# Shaping a minibinder against an ABM domain protein

Our target was an ABM domain-containing protein from an unclassified Mycolicibacterium, possibly just one domain of it. The site lay along two helical stretches and their adjoining loops, where nonpolar side chains mingle with charged ones.

Target sequence: MNMVTVLAHLRANRGEGEAVEQILTEIVSAARAFDGCIDVRVVRELDDSDQLVIIEKWRDRADFEKFAAVGAEHGPAAKLVKHLQKEPAIRFFEDANI

Starting binder, 83 residues: SSGLTKDEKSAAAAGLYGELLSLFKNASKEEQEAFLRENAEAIFEALETLEDKAANEPISEGQKEALEFYRKVVPYLEEVLAQ

In silico complex, binder last:
Amino acid sequence: MNMVTVLAHLRANRGEGEAVEQILTEIVSAARAFDGCIDVRVVRELDDSDQLVIIEKWRDRADFEKFAAVGAEHGPAAKLVKHLQKEPAIRFFEDANI
Amino acid sequence: SSGLTKDEKSAAAAGLYGELLSLFKNASKEEQEAFLRENAEAIFEALETLEDKAANEPISEGQKEALEFYRKVVPYLEEVLAQ
Repeated sequence: MNMVTVLAHLRANRGEGEAVEQILTEIVSAARAFDGCIDVRVVRELDDSDQLVIIEKWRDRADFEKFAAVGAEHGPAAKLVKHLQKEPAIRFFEDANI
Repeated sequence: SSGLTKDEKSAAAAGLYGELLSLFKNASKEEQEAFLRENAEAIFEALETLEDKAANEPISEGQKEALEFYRKVVPYLEEVLAQ
């Protein structure tokens, strides 16, 4: 009932935004197939192609955290970190209903 | 083939889906076939898990995409194993 919106801000290494997007294609497909995932979209900052935001909707925070834990053990997530200046900034929101 | 719960199997199927998408996009045919042989049991289990889920409960659009993907991969895997 209380859906959670997740915003993950990714700061790619200079000139590596496209590489991050390529890896995100795989991660996003896996996320969309995970229980509790309602929606995942990736947006690119208009004036800075090395700044990306993953906009996610999950049934609850626990489902997202389960997915994140699985991803840390497998596959594309390990590749992603090599292209980032810092760890993703991840924040959790509930709908304000306005 | 494992002692995994239903939820753990579903999570594994989703993670493997991402790995396979990367494999088919980035790896040579030889590397693809080697991975399929090495992970055949997990791939068969992933298809079985998603088929069972689809038969017993609503599944998301993303899960439908993964199911369709596994339905294409498994026959190919079977051909690879038959060589």

Every structure and outcome you will meet here was computed, and none was measured. Each mutant was built on the running best and compared with it, and every swap was in the binder.

## The first helix and the loop at position 60

We begin with glycine 15 to tryptophan, which made predicted binding much stronger. Glycine, in the binder's first helix, had made no lasting contact. The indole ring settled among the target's Ile27, Ala30, Phe34, Phe67, Val70, Gly71, Gly75 and Pro76, while binder Ser60 lost a hydrogen bond to the backbone of target Arg32. Burying so much nonpolar surface probably outweighed that loss. This became the running best.

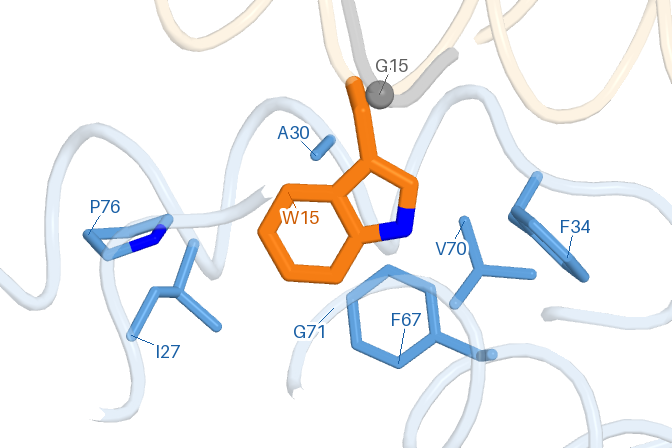
Glycine 15 to tryptophan, with the old residue gray, the new one orange, and target residues including Ile27, Phe67 and Val70 blue. The close-ups each come from a single predicted structure, whose polar contacts are dashed; the text goes by what most predictions agree on, which may be fewer bonds.

Serine 60 to glutamate was expected to hurt badly. This loop serine had grazed the target's Arg32, but glutamate formed no salt bridge there and found no other steady partner. Binder Ser10 lost its hydrogen bond to target Asp35, and Trp15 lost touch with target Phe34. Other contacts appeared, though, so the size of the setback is hard to explain.

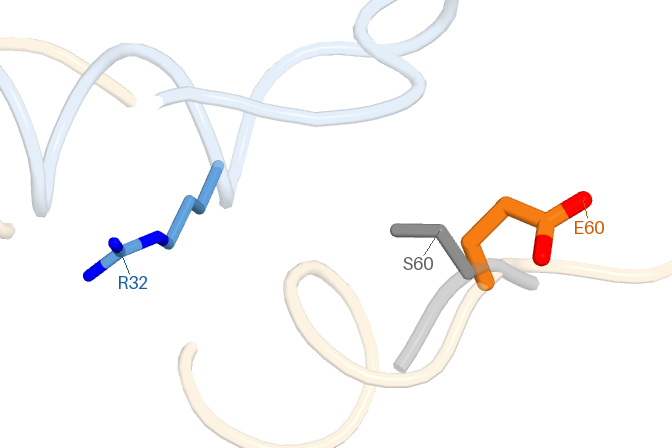
Serine 60 to glutamate, with the target's Arg32.

With alanine 11 to phenylalanine, predicted binding was far weaker. Alanine had rested against the target's Phe34, and the ring kept that contact while adding target Lys66. Why would more contact cost so much? Perhaps the helix lay too close here to accommodate a large side chain.

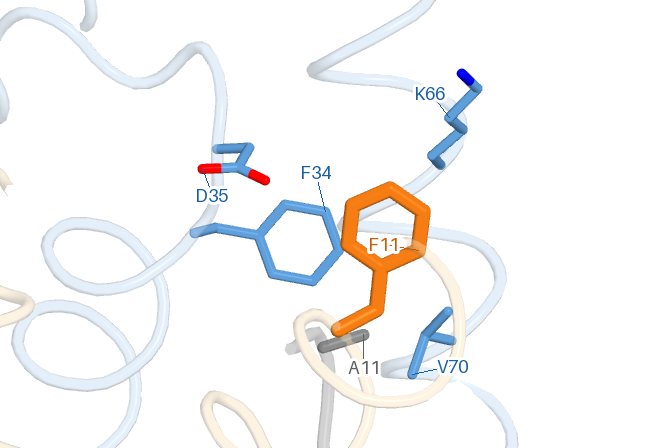
Alanine 11 to phenylalanine, beside the target's Phe34, Asp35, Lys66 and Val70.

Tryptophan 15 to asparagine left the mutant less likely to bind, by the model. Of the target pocket that tryptophan had filled, the small polar amide reached only Val70. Binder Ser60 regained its hydrogen bond and Leu21 met target Glu26, apparently too little to compensate. Tryptophan stayed.

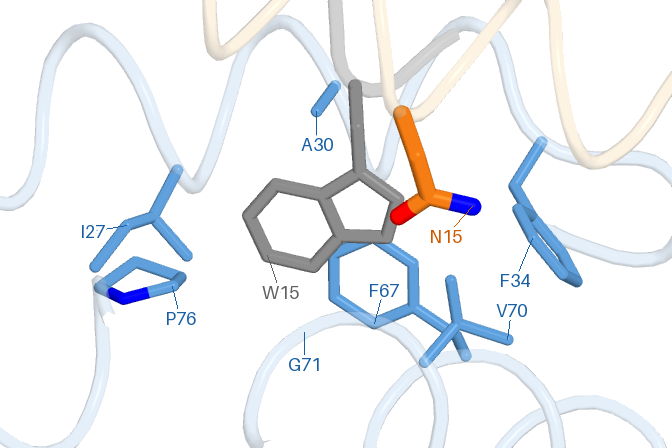
Tryptophan 15 to asparagine, among target residues including Ile27, Phe67, Val70 and Pro76.

The next mutant combined alanine 11 to tyrosine, alanine 14 to proline, glycine 18 to serine and serine 60 to arginine, and its predicted binding was much weaker. On the target, Tyr11 added Val70 and a hydrogen bond to Lys66, Pro14 added Ala30, Ser18 bonded to the Glu26 backbone, and Arg60 reached Ile38. But proline within a helix removes a backbone hydrogen bond, and position 11 again carried a bulky ring. Either could have been responsible.

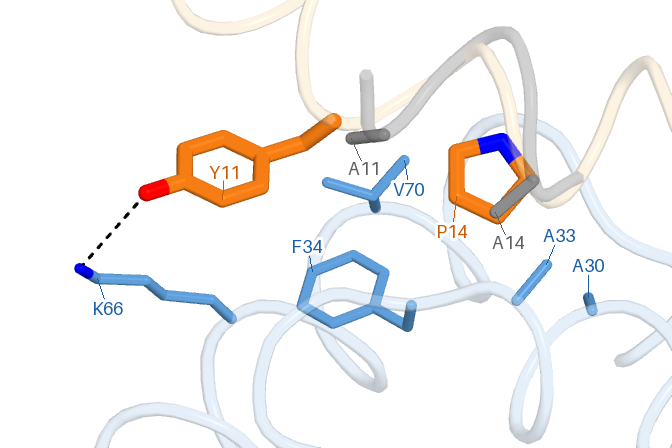
Alanine 14 to proline and alanine 11 to tyrosine, with the target's Ala30, Ala33, Phe34, Lys66 and Val70.

## The third helix and the surface around target Ala33 and Glu26

Alanine 66 to methionine was expected to help. From the binder's third helix, alanine had only skimmed the target's Ala33, whereas the longer, flexible methionine lay against it. The first helix adjusted too: Glu8, Ala12 and Ala14 picked up the target's Val70, His74 and Ala30, respectively, although Ala14 left Phe34 and Ser10 lost its bond to Asp35. A snugger nonpolar fit seems the likely benefit. Met66 joined Trp15 in the running best.

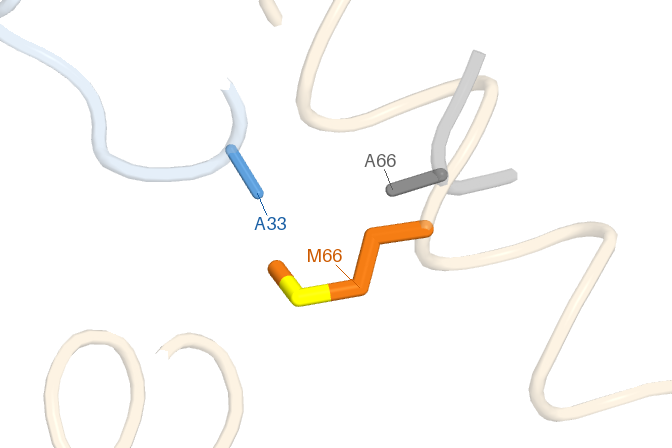
Alanine 66 to methionine, next to the target's Ala33.

Serine 22 to glutamate left predicted binding about the same. Serine had touched the target's Glu26, and glutamate touched both Glu26 and Thr25. At this edge of the site, water may have softened the repulsion between the two acids. Serine was retained.

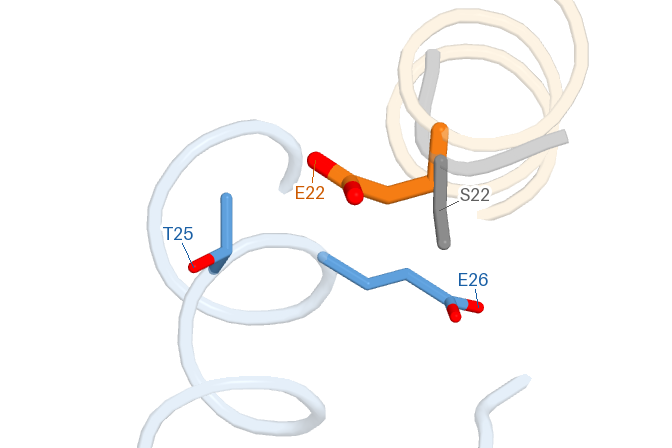
Serine 22 to glutamate, with the target's Thr25 and Glu26.

Together, alanine 12 to lysine, alanine 14 to asparagine, tryptophan 15 to tyrosine and leucine 21 to threonine made the binder far less likely to bind, by the model. Lys12 kept the target's His74, and Thr21 stayed marginal beside target Ser29. Asn14 gained hydrogen bonds to the backbone of target Ala30 and Ala33. Tyr15 preserved the bond tryptophan had by now made to the backbone of target Phe67, but lost Ile27 and His74. A less well filled pocket or crowding at position 14 could explain it, and this mutant cannot separate them.

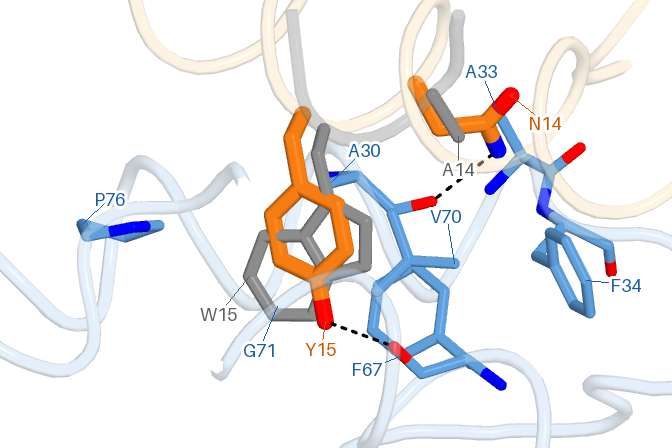
Tryptophan 15 to tyrosine and alanine 14 to asparagine, with target residues including Ala30, Ala33, Phe67 and Val70.

Predicted binding was weaker after glutamate 19 to lysine. Glutamate had hardly reached the target's Glu26, so you might expect an opposite charge to be welcome. Lysine did lie against Glu26, but formed no salt bridge, and binder Ser22 lost its own contact there. These shifts offer no clear explanation.

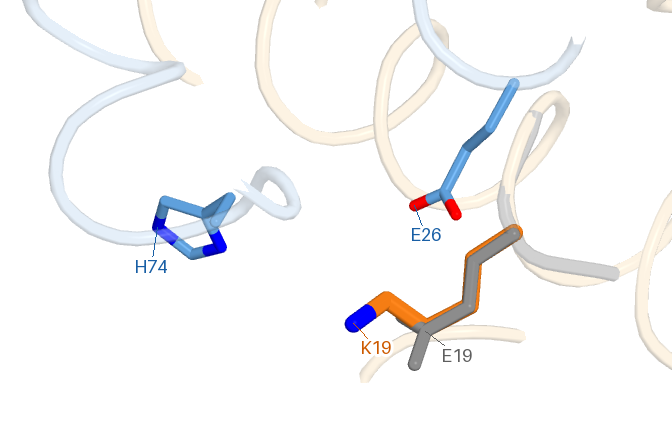
Glutamate 19 to lysine, with the target's Glu26 and His74.

Then came serine 10 to glycine, tryptophan 15 to phenylalanine, serine 22 to glutamate and glycine 62 to serine, a set expected to hurt greatly. Gly10 remained marginal beside target Phe34, Glu22 again reached target Thr25, and Ser62 bonded to the backbone of target Arg32. Phe15 lost the target's Ile27 and His74, along with the hydrogen bond to Phe67, for which its ring has no donor. That is a plausible cause, though glycine may also have loosened the helix.

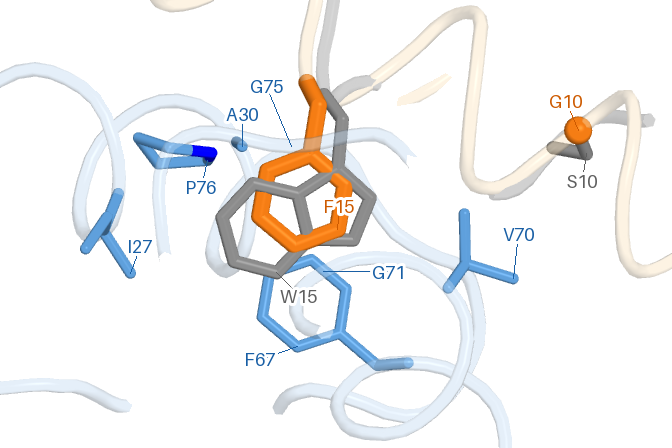
Tryptophan 15 to phenylalanine and serine 10 to glycine, with target residues including Ile27, Ala30, Phe67 and Pro76.

Methionine 66 to lysine made predicted binding much weaker. Lysine still lay against the target's Ala33 and even added a hydrogen bond to its backbone, while binder Ala14 traded target Ala30 for Phe34. The two side chains have similar reach, so the cost may have come from drawing a charge partly out of water.

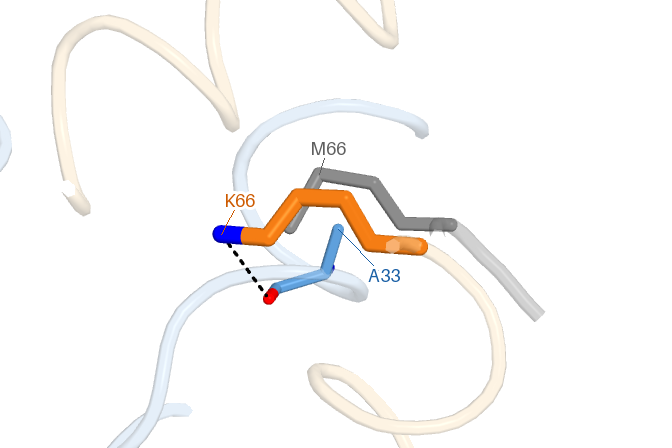
Methionine 66 to lysine, beside the target's Ala33.

## Along the first helix, toward target Phe34 and Lys66

A mutant carrying serine 10 to proline, alanine 11 to lysine, tyrosine 17 to asparagine and glutamate 19 to arginine was much less likely to bind, by the model. It could not be placed reliably on the target, so there were no new contacts to read. Previously, Ala11 had nestled against target Phe34 and Val70, and Tyr17 against target Ala33, while Ser10 and Glu19 were peripheral. The swaps may have disturbed both those nonpolar contacts and the helix itself.

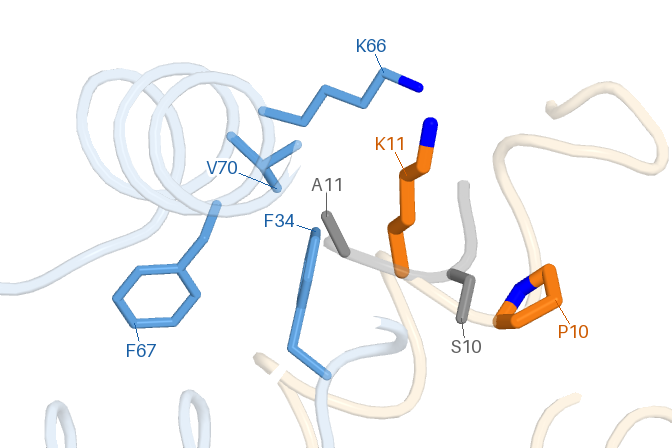
Alanine 11 to lysine and serine 10 to proline, with the target's Phe34, Lys66, Phe67 and Val70.

A mutant carrying aspartate 7 to glutamine, alanine 12 to leucine, serine 22 to threonine and lysine 53 to serine had stronger predicted binding. Gln7 gave up aspartate's salt bridge to target Lys66 but still touched it, reached target Phe34 and hydrogen-bonded to target Asp63. Binder Glu8 took over the salt bridge. Leu12 spanned the target's Val70 and His74, where alanine had met only His74. Thr22 eased away from target Glu26, and Ser53 lost lysine's faint contact with target Asp35. The added nonpolar contact and rearranged polar partners may both have contributed, but no swap was tested alone. All four entered the running best.

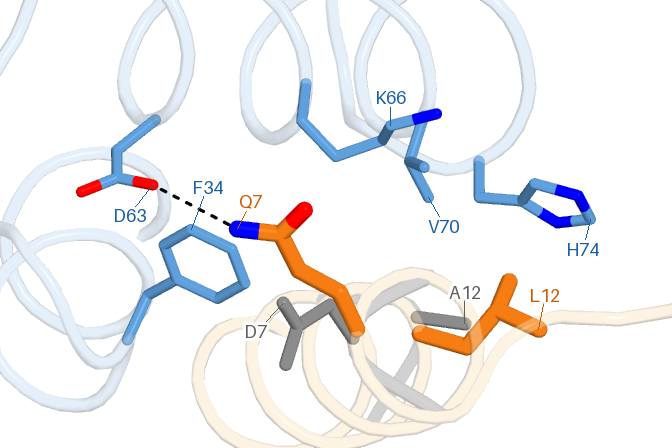
Aspartate 7 to glutamine and alanine 12 to leucine, with the target's Phe34, Asp63, Lys66, Val70 and His74.

Alanine 14 to phenylalanine was expected to hurt severely. Alanine's methyl group had fitted against the target's Ala30, Ala33 and Phe34, and with the ring in its place the model found no trustworthy arrangement of the pair. Most likely there was no room.

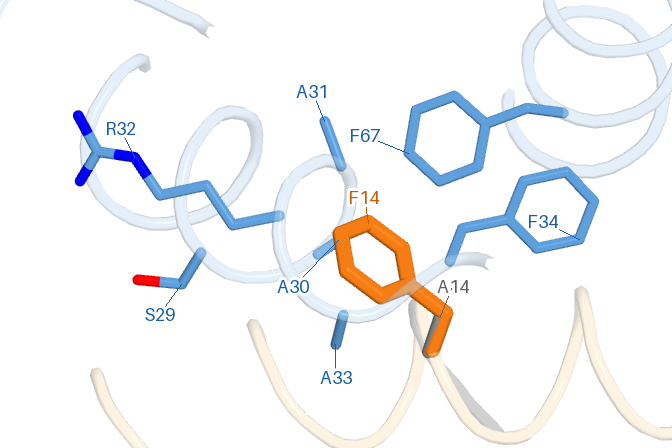
Alanine 14 to phenylalanine, laid onto the earlier design's pose, with target residues including Ala30, Ala33 and Phe34.

Glutamate 8 to threonine, alanine 11 to arginine, leucine 12 to glutamate and serine 60 to asparagine together left predicted binding far weaker. Thr8 lost the salt bridge to target Lys66, and Arg11 brought a positive charge close to that same lysine. Glu12 bonded to target His74 but gave up Val70, while Asn60 bonded to the backbone of target Phe34. Binder Gln7 lost its contacts as well. The new hydrogen bonds apparently could not offset the disruption around target Lys66.

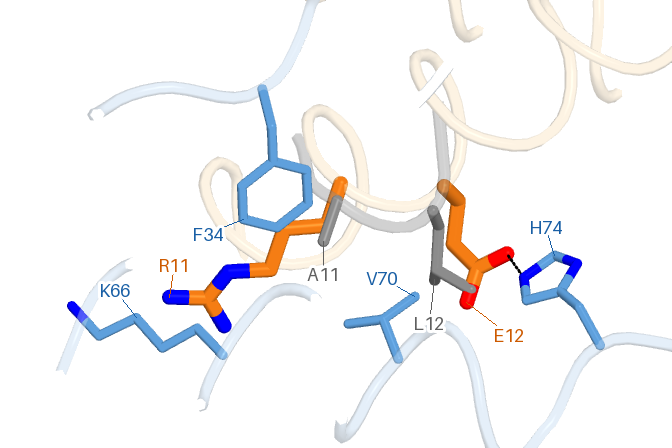
Alanine 11 to arginine and leucine 12 to glutamate, with the target's Phe34, Lys66, Val70 and His74.

With glutamate 8 to alanine, serine 10 to alanine, tryptophan 15 to arginine and glutamate 19 to arginine, the binder was far less likely to bind, by the model. No dependable placement emerged. Ser10 had been marginal, and Glu19 had sat against the like-charged target Glu26. Removing Glu8's salt bridge and putting a charge where tryptophan had filled the nonpolar pocket are the likelier suspects, though neither was isolated.

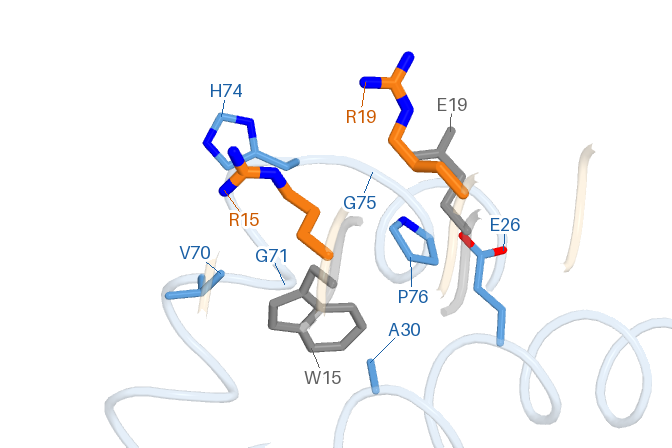
Tryptophan 15 to arginine and glutamate 19 to arginine, with target residues including Glu26, Ala30, Val70 and Pro76.

## Position 29 and position 14

Lysine 29 to glutamate made no real difference to predicted binding. Neither side chain, in the binder's second helix, had a steady contact with the target, which probably explains why reversing the charge mattered so little. Lysine stayed.

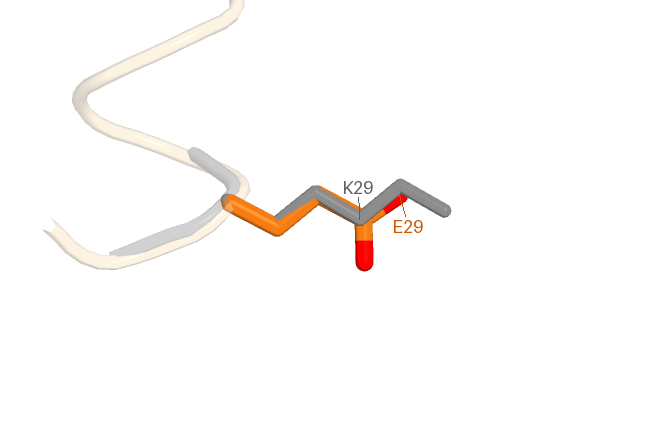
Lysine 29 to glutamate, with no target residue close enough to draw.

After alanine 14 to methionine, predicted binding was much weaker. Alanine's close fit to the target's Ala30, Ala33 and Phe34 gave way to a complex the model could not settle on. Even a flexible nonpolar chain seemed too large here, in keeping with the phenylalanine result.

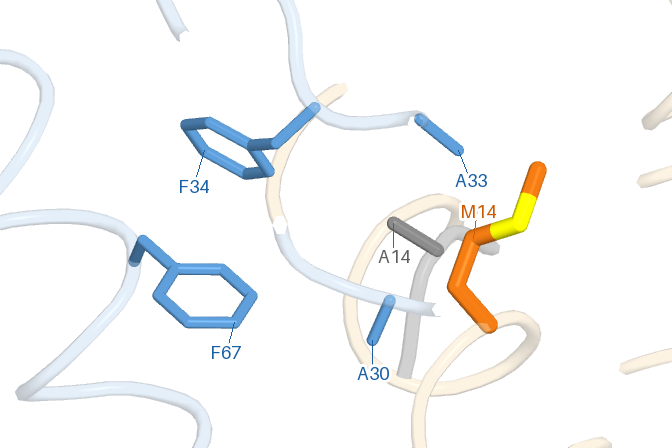
Alanine 14 to methionine, with the target's Ala30, Ala33, Phe34 and Phe67.

## The whole interface

The overall best carried Gln7, Leu12, Trp15, Thr22, Ser53 and Met66. Its predicted binding was much stronger than the starting design's, and its interface was modelled with confidence.

Final sequence: SSGLTKQEKSALAAWLYGELLTLFKNASKEEQEAFLRENAEAIFEALETLEDSAANEPISEGQKEMLEFYRKVVPYLEEVLAQ

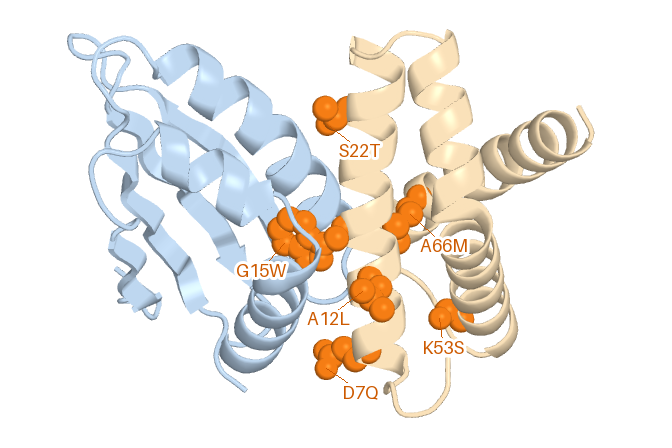
The final complex, with the target pale blue, the binder pale orange and the side chains that differ from the start as orange spheres.

So what does this target want? Above all, the predictions favor tryptophan at binder position 15, filling the pocket lined by the target's Ile27, Ala30, Phe67, Val70, Gly71, Gly75 and Pro76 and bonding to the Phe67 backbone. They favor alanine at 11 and 14, where the helix approaches target Phe34 closely, and nonpolar methionine at 66, joining binder Tyr17 against target Ala33.

Around that core, with less certainty because the swaps came together, they favor leucine at 12 over target Val70 and His74, and glutamine at 7 near target Asp63, with binder Glu8 pairing with target Lys66.

The predictions argue against larger side chains at binder positions 11 and 14, replacing Trp15, lysine at 19 or 66, and glutamate at 60. Proline in the first helix is suspect too, though it was never tried alone. Extra hydrogen bonds repeatedly turned up in mutants with weaker predicted binding, so the close nonpolar fit appears to be the thing to protect first.